Interviewer: The target is large ribosomal RNA subunit accumulation protein YceD from Thioalkalivibrio: MFDRLPDWVDPARLAAQALEIKGFLPLAEMPRLSAALTDAEGEATARFRFGGVSGQPARLLGQVQARLHVQCQRCLAPMELPVEHEFEVRLVFSEAELAAVPDREDALEVEERGLSLHGLLEDELLLSLPVVALHAPGSACSAPSLREFSPEEAAGGGDDPSNPFAVLKDLKGKCED

The starting minibinder is: QIYLYYRFGGSEDGRPFRVRIRSPNGREMYFRVVADRDDIRDAAEDVKLKFLLRRRLRGLPLPDLSDYEVTMEEL

Designer: All structures and binding changes here are computed predictions, not observations.

Interviewer: Suppose the binder acquires Ser23→Asp/Pro24→Asp/Arg55→Lys/Glu69→Asp. Which way does binding move?

Designer: Downward, the prediction says. Only Arg55 has steady contacts beforehand, hydrogen-bonding from the binder's helix to the backbone of target Asp103 and Glu105. Lysine may bridge them less well, but the variant has no reliable pose to confirm that.

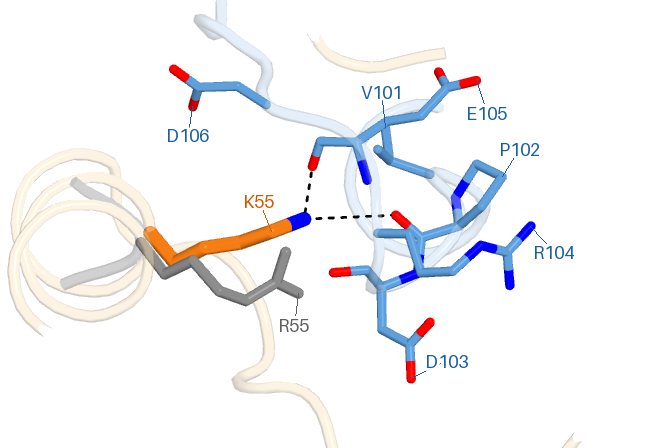
Arg55→Lys near target Asp103 and Glu105, with the old side chain gray, the new one orange and target residues blue. The close-ups each come from a single predicted structure, whose polar contacts are dashed; the text follows the consensus of the predictions, so the two can differ.

Interviewer: What would you anticipate from Tyr3→Arg/Gly10→Met/Arg54→Tyr/Leu57→Val?

Designer: A steep predicted decline, with no dependable pose. Binder Arg54 forms salt bridges with target Asp106 and Glu124, which neutral tyrosine cannot replace. Tyr3 and Leu57 also rest against the target, so the blame may be shared.

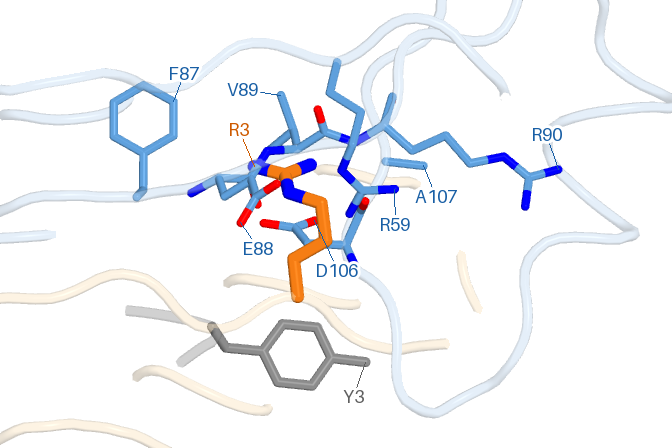
Tyr3→Arg, overlaid on the earlier pose, near target Glu88 and Asp106.

Interviewer: What do you expect Leu4→Tyr to do to binding, if anything?

Designer: Probably weaken it greatly. Leu4, on the binder's first strand, only grazes target His85, Glu86 and Phe87. A bulkier ring might disturb the neighboring strand pairing, though its placement is unresolved.

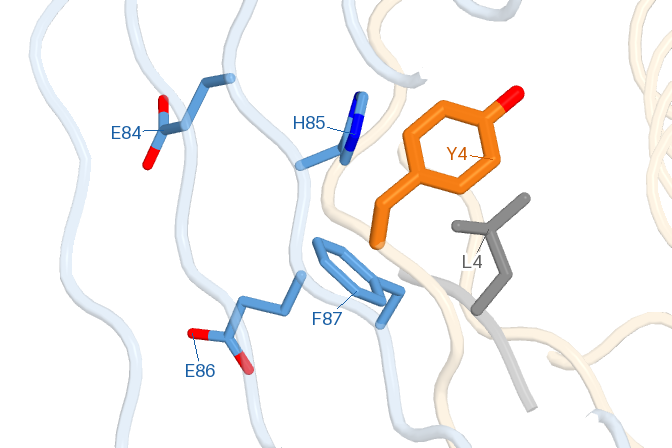
Leu4→Tyr, overlaid on the earlier pose, near target His85, Glu86 and Phe87.

Interviewer: Does Tyr3→His/Tyr5→Asn/Glu28→Asp/Lys50→Tyr hurt binding?

Designer: Yes, it is predicted to. Binder Tyr3 lies against target residues 104–106 and Tyr5 against target Glu86, while Lys50 hydrogen-bonds to the target backbone at Leu127 and Leu129. Losing either tyrosine or the lysine's amine could matter, but the new contacts are uncertain.

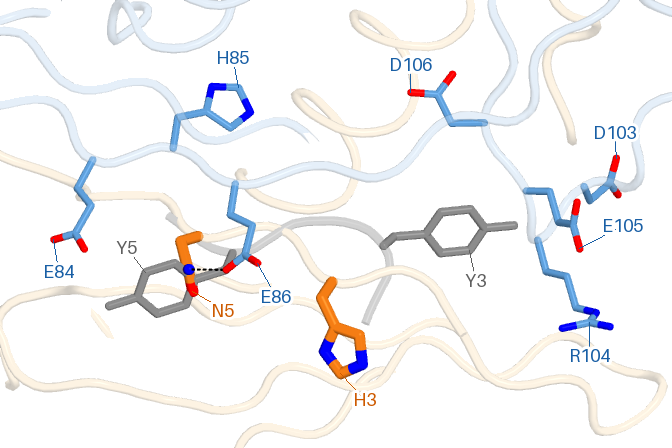
Tyr3→His/Tyr5→Asn near target Glu86, Arg104 and Asp106.

Interviewer: Would I regret ordering Asp39→Tyr?

Designer: Probably; computed binding gets worse. This binder loop position has no steady target partner and the variant has no trustworthy pose, so contacts don't explain it.

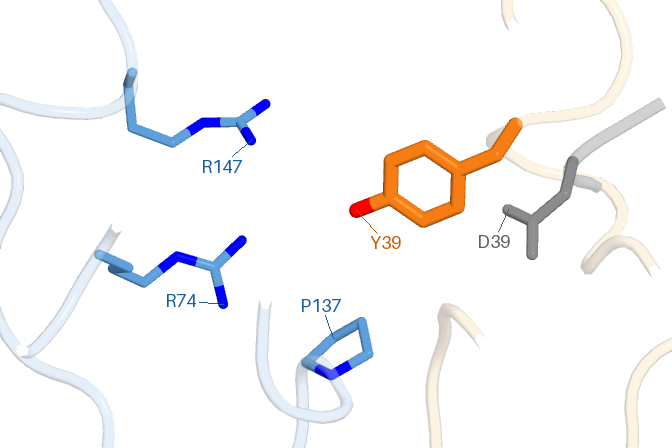
Asp39→Tyr with target Arg74, Pro137 and Arg147.

Interviewer: If the incumbent, still the starting design, acquires Arg58→Leu, where does binding go?

Designer: Sharply downward, by prediction. From the binder's helix, Arg58 pairs with target Asp106 and Glu124 and leans on Ala107. The new pose is unclear, but leucine would presumably leave those acids short of a positive partner.

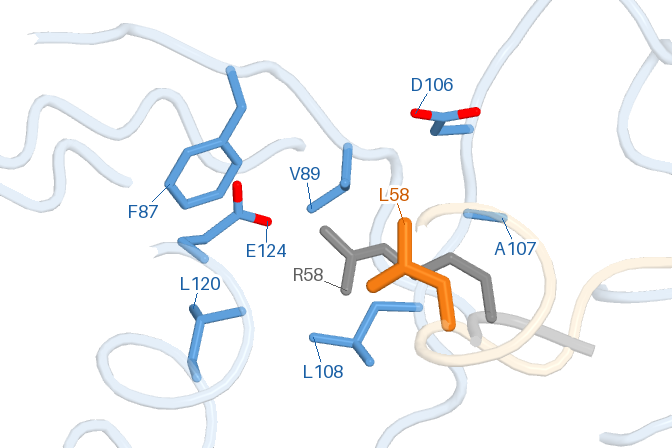
Arg58→Leu near target Asp106, Ala107 and Glu124.

Interviewer: What outcome would you anticipate for Tyr3→Arg/Ser23→Asp/Ala35→Val/Leu49→Arg?

Designer: A decline in modelled binding, without a settled pose. Of these binder residues, only Tyr3 makes substantial contact; Leu49 just brushes target Val131. Arginine at position 3 might repel target Arg104, though nothing isolates that effect.

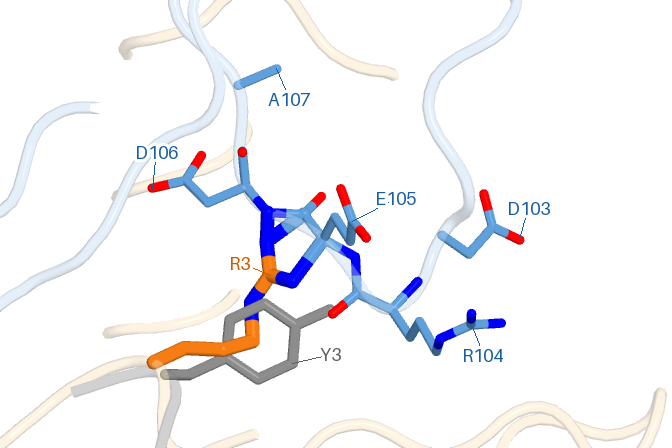
Tyr3→Arg near target Arg104, Glu105 and Asp106.

Interviewer: Tell me what Tyr5→Arg/Tyr6→His/Arg27→Asn/Arg54→Lys should do to binding.

Designer: I expect it to weaken markedly. The binder gives up tyrosines lying against target Glu86 and His85. Lysine keeps Arg54's charge but may not span target Asp106 and Glu124 as arginine's broad tip does. With no credible pose, both explanations stay tentative.

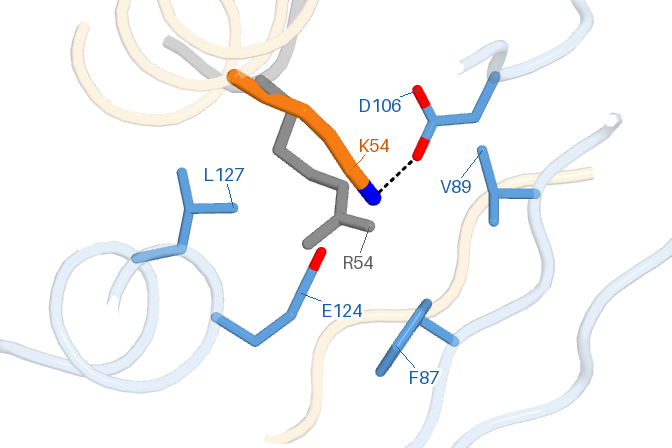
Arg54→Lys near target Asp106, Glu124 and Leu127.

Interviewer: Does Tyr5→Arg hurt on its own?

Designer: Yes, predicted binding falls, and the pose is uncertain. Binder Tyr5 shares a backbone hydrogen bond with target Glu86 and packs against it. Arginine could keep that bond and complement the acid, so the ring's packing seems more useful here than charge.

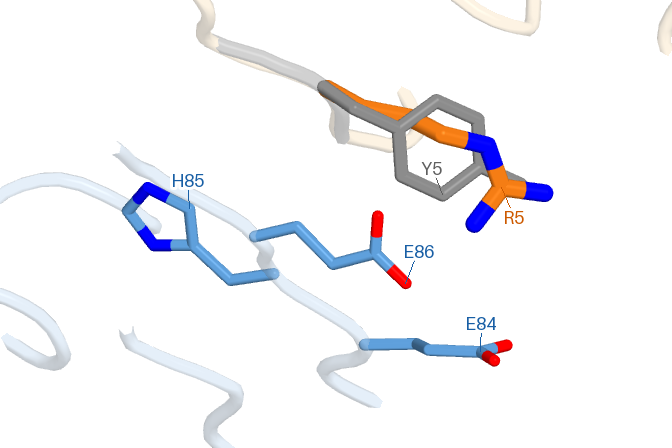
Tyr5→Arg near target Glu84, His85 and Glu86.

Interviewer: Is Asp39→Leu/Leu49→Lys/Arg55→Leu/Leu60→Glu an order I'd regret?

Designer: Probably; modelled binding is far worse, with no clear placement. Leucine cannot make the side-chain hydrogen bonds that binder Arg55 can, and glutamate at 60 would bring charge against hydrophobic target Leu98 and Val101. Either could contribute.

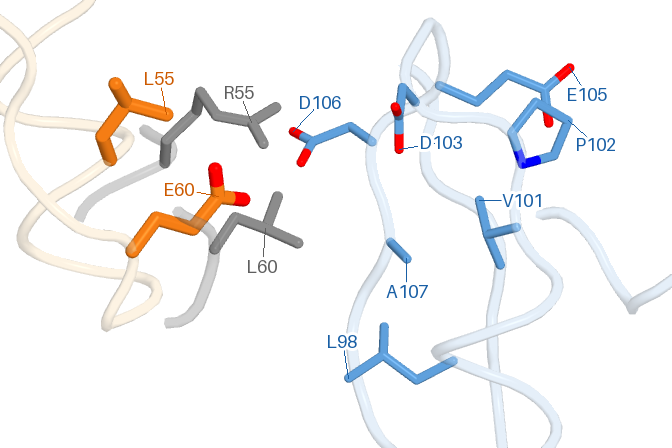
Arg55→Leu/Leu60→Glu near target Leu98, Val101 and Asp103.

Interviewer: Suppose the incumbent takes on Tyr5→Phe/Arg27→Glu/Leu57→Ile/Pro61→Arg. Which direction does binding move?

Designer: Upward, the prediction says, and all four mutations carry forward. Phe5 keeps the backbone bond to target Glu86 and extends its packing to Glu84 and His85. Binder position 27, which only skimmed target Pro102 and Asp103, now forms a salt bridge with Arg104. Arg61 pairs with target Asp103, where proline had no steady contact. Ile57 stays against target Leu127 and trades Asp123 for Leu171. Matching both charges on that target loop plausibly helps, but no mutation earns the credit alone.

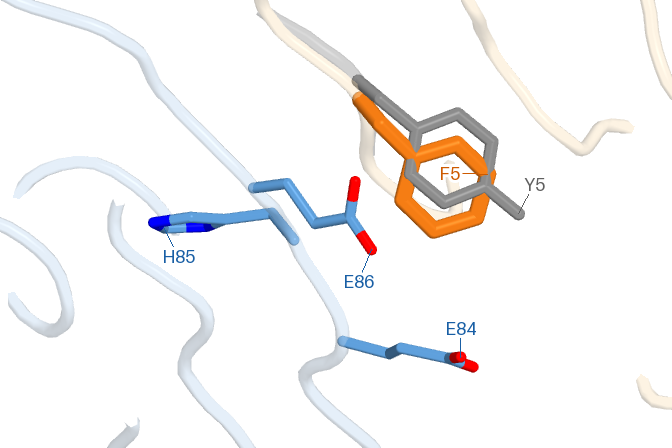
Tyr5→Phe near target Glu84, His85 and Glu86.

Interviewer: What would you anticipate from Asp39→Tyr in this new incumbent?

Designer: A large predicted decline. The aspartate has no steady contact, and the tyrosine merely grazes target Val132 and Leu134, which doesn't explain the drop.

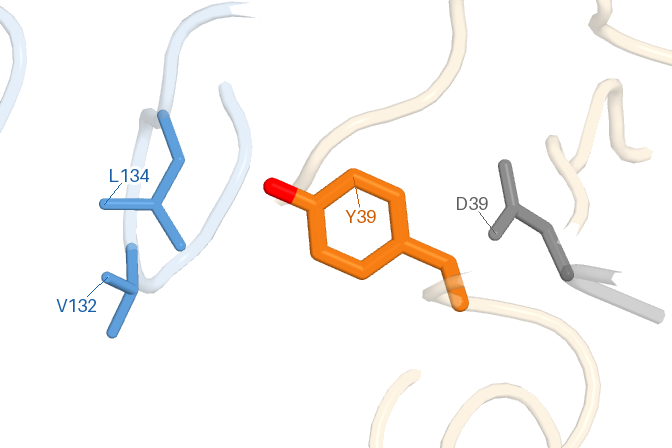
Asp39→Tyr near target Val132 and Leu134.

Interviewer: What, if anything, do you expect from Leu60→Val?

Designer: Much weaker predicted binding. From a binder loop, Leu60 nestles against target Leu98, Val101, Asp106 and Ala107. Valine is also hydrophobic but may be too short to fill that patch; no reliable pose emerges.

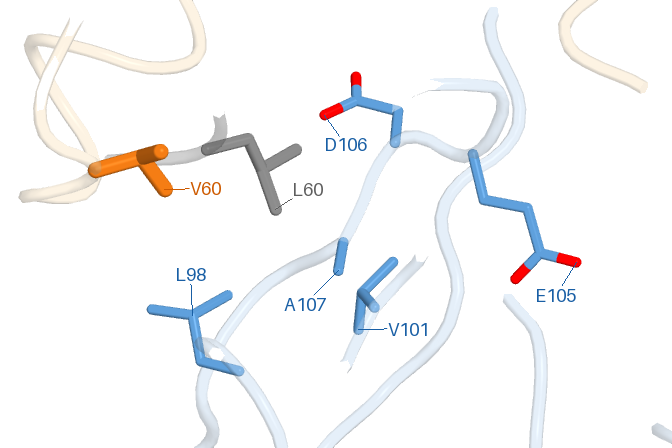
Leu60→Val near target Leu98, Val101 and Ala107.

Interviewer: Does Ile2→Lys/Tyr3→Ser/Lys50→Tyr/Arg61→Ala hurt binding?

Designer: Yes, badly, in the prediction. Binder Ile2 and Tyr3 make little or no contact in this incumbent. Likelier causes are losing Lys50's hydrogen bonds to the target backbone and Arg61's bridge to target Asp103, though the new arrangement is unresolved.

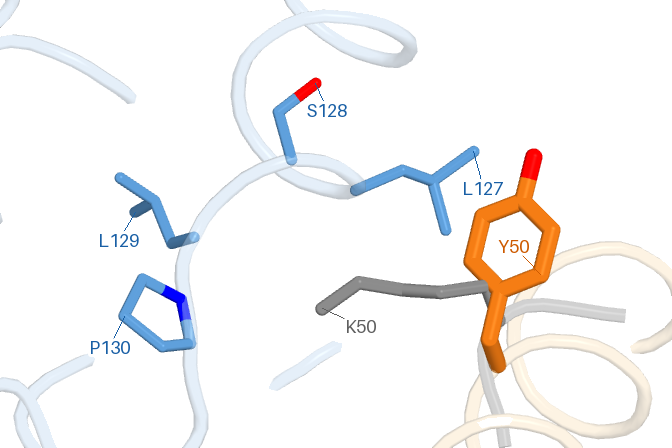
Lys50→Tyr near target Leu127, Ser128 and Leu129.

Interviewer: Would I regret ordering Arg56→Ala?

Designer: No, predicted binding improves, and the mutation is kept. Neither side chain at this helix position steadily touches the target. Elsewhere, binder Arg7 gains packing against target Glu84, and binder Glu27 gains a hydrogen bond to the backbone of target Asp103, while nearing its like charge. Binder Pro63 loses contact with that aspartate. The benefit looks indirect, perhaps reflecting alanine's preference for helices.

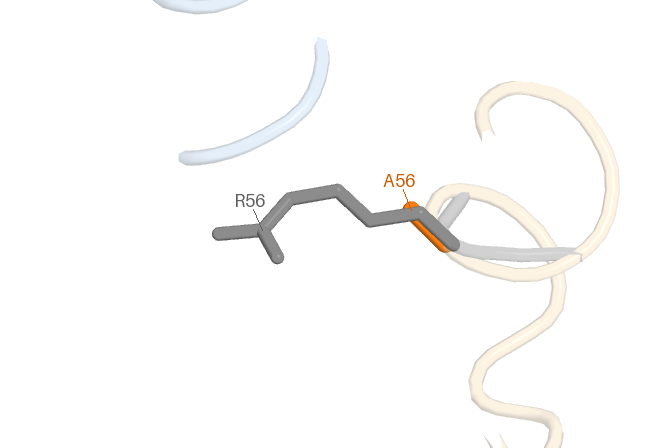
Arg56→Ala, with no target residue close enough to draw.

Interviewer: If the incumbent acquires Phe5→Val/Tyr6→Phe/Leu53→Ile/Ile57→Pro, which way does binding go?

Designer: Far downward, by prediction, with no dependable pose. Proline may disrupt the binder's helix where Ile57 meets target Asp123, Leu127 and Leu171, and valine removes the ring at position 5. Binder Tyr6 and Leu53 touch target His85 and Leu168 respectively, so any of the four could contribute.

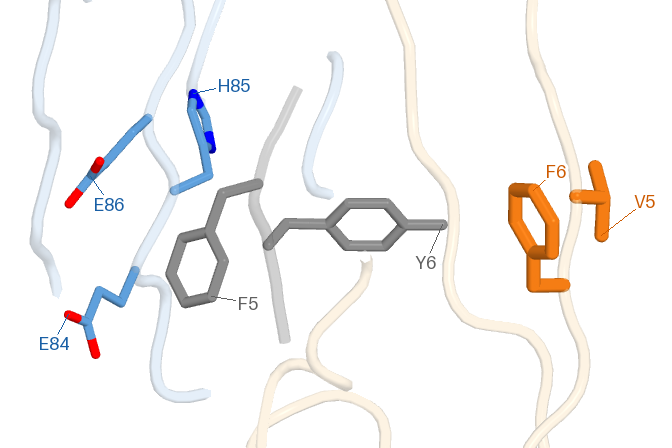
Phe5→Val/Tyr6→Phe, overlaid on the earlier pose, near target Glu84, His85 and Glu86.

Interviewer: Which design comes out best?

Designer: The one carrying Tyr5→Phe/Arg27→Glu/Arg56→Ala/Leu57→Ile/Pro61→Arg, predicted to bind far better than the start, with a confidently modelled interface: QIYLFYRFGGSEDGRPFRVRIRSPNGEEMYFRVVADRDDIRDAAEDVKLKFLLRRAIRGLRLPDLSDYEVTMEEL

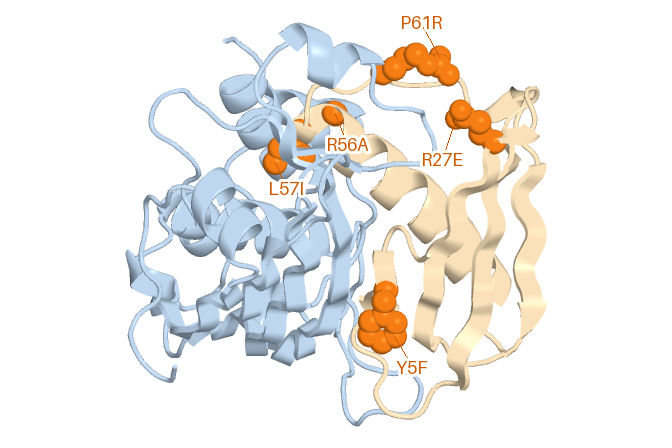
The whole final complex, with the target pale blue, the binder pale orange and side chains that differ from the start as orange spheres.

Interviewer: What does this target want from a binder?

Designer: The predictions favor arginines at binder positions 54 and 58, facing target Asp106 and Glu124. They also favor matching the target's charged loop, with binder Arg55 and Arg61 at its Asp103, and Glu27 at its Arg104. Along the target's strand at 84–86, they favor backbone pairing, aromatic rings at binder positions 5 and 6, and Arg7 for the target's Glu84. Binder Leu53, Ile57 and Leu60 supply hydrophobic packing, with Lys50 against target Ser128.

The clearest things to avoid come from single mutations in the binder: leucine at 58, valine at 60, arginine at 5, and tyrosine at 4 or 39. Alanine at 56 is favored on its own, while the other preferences rest on modelled contacts and combined mutations, and are less certain.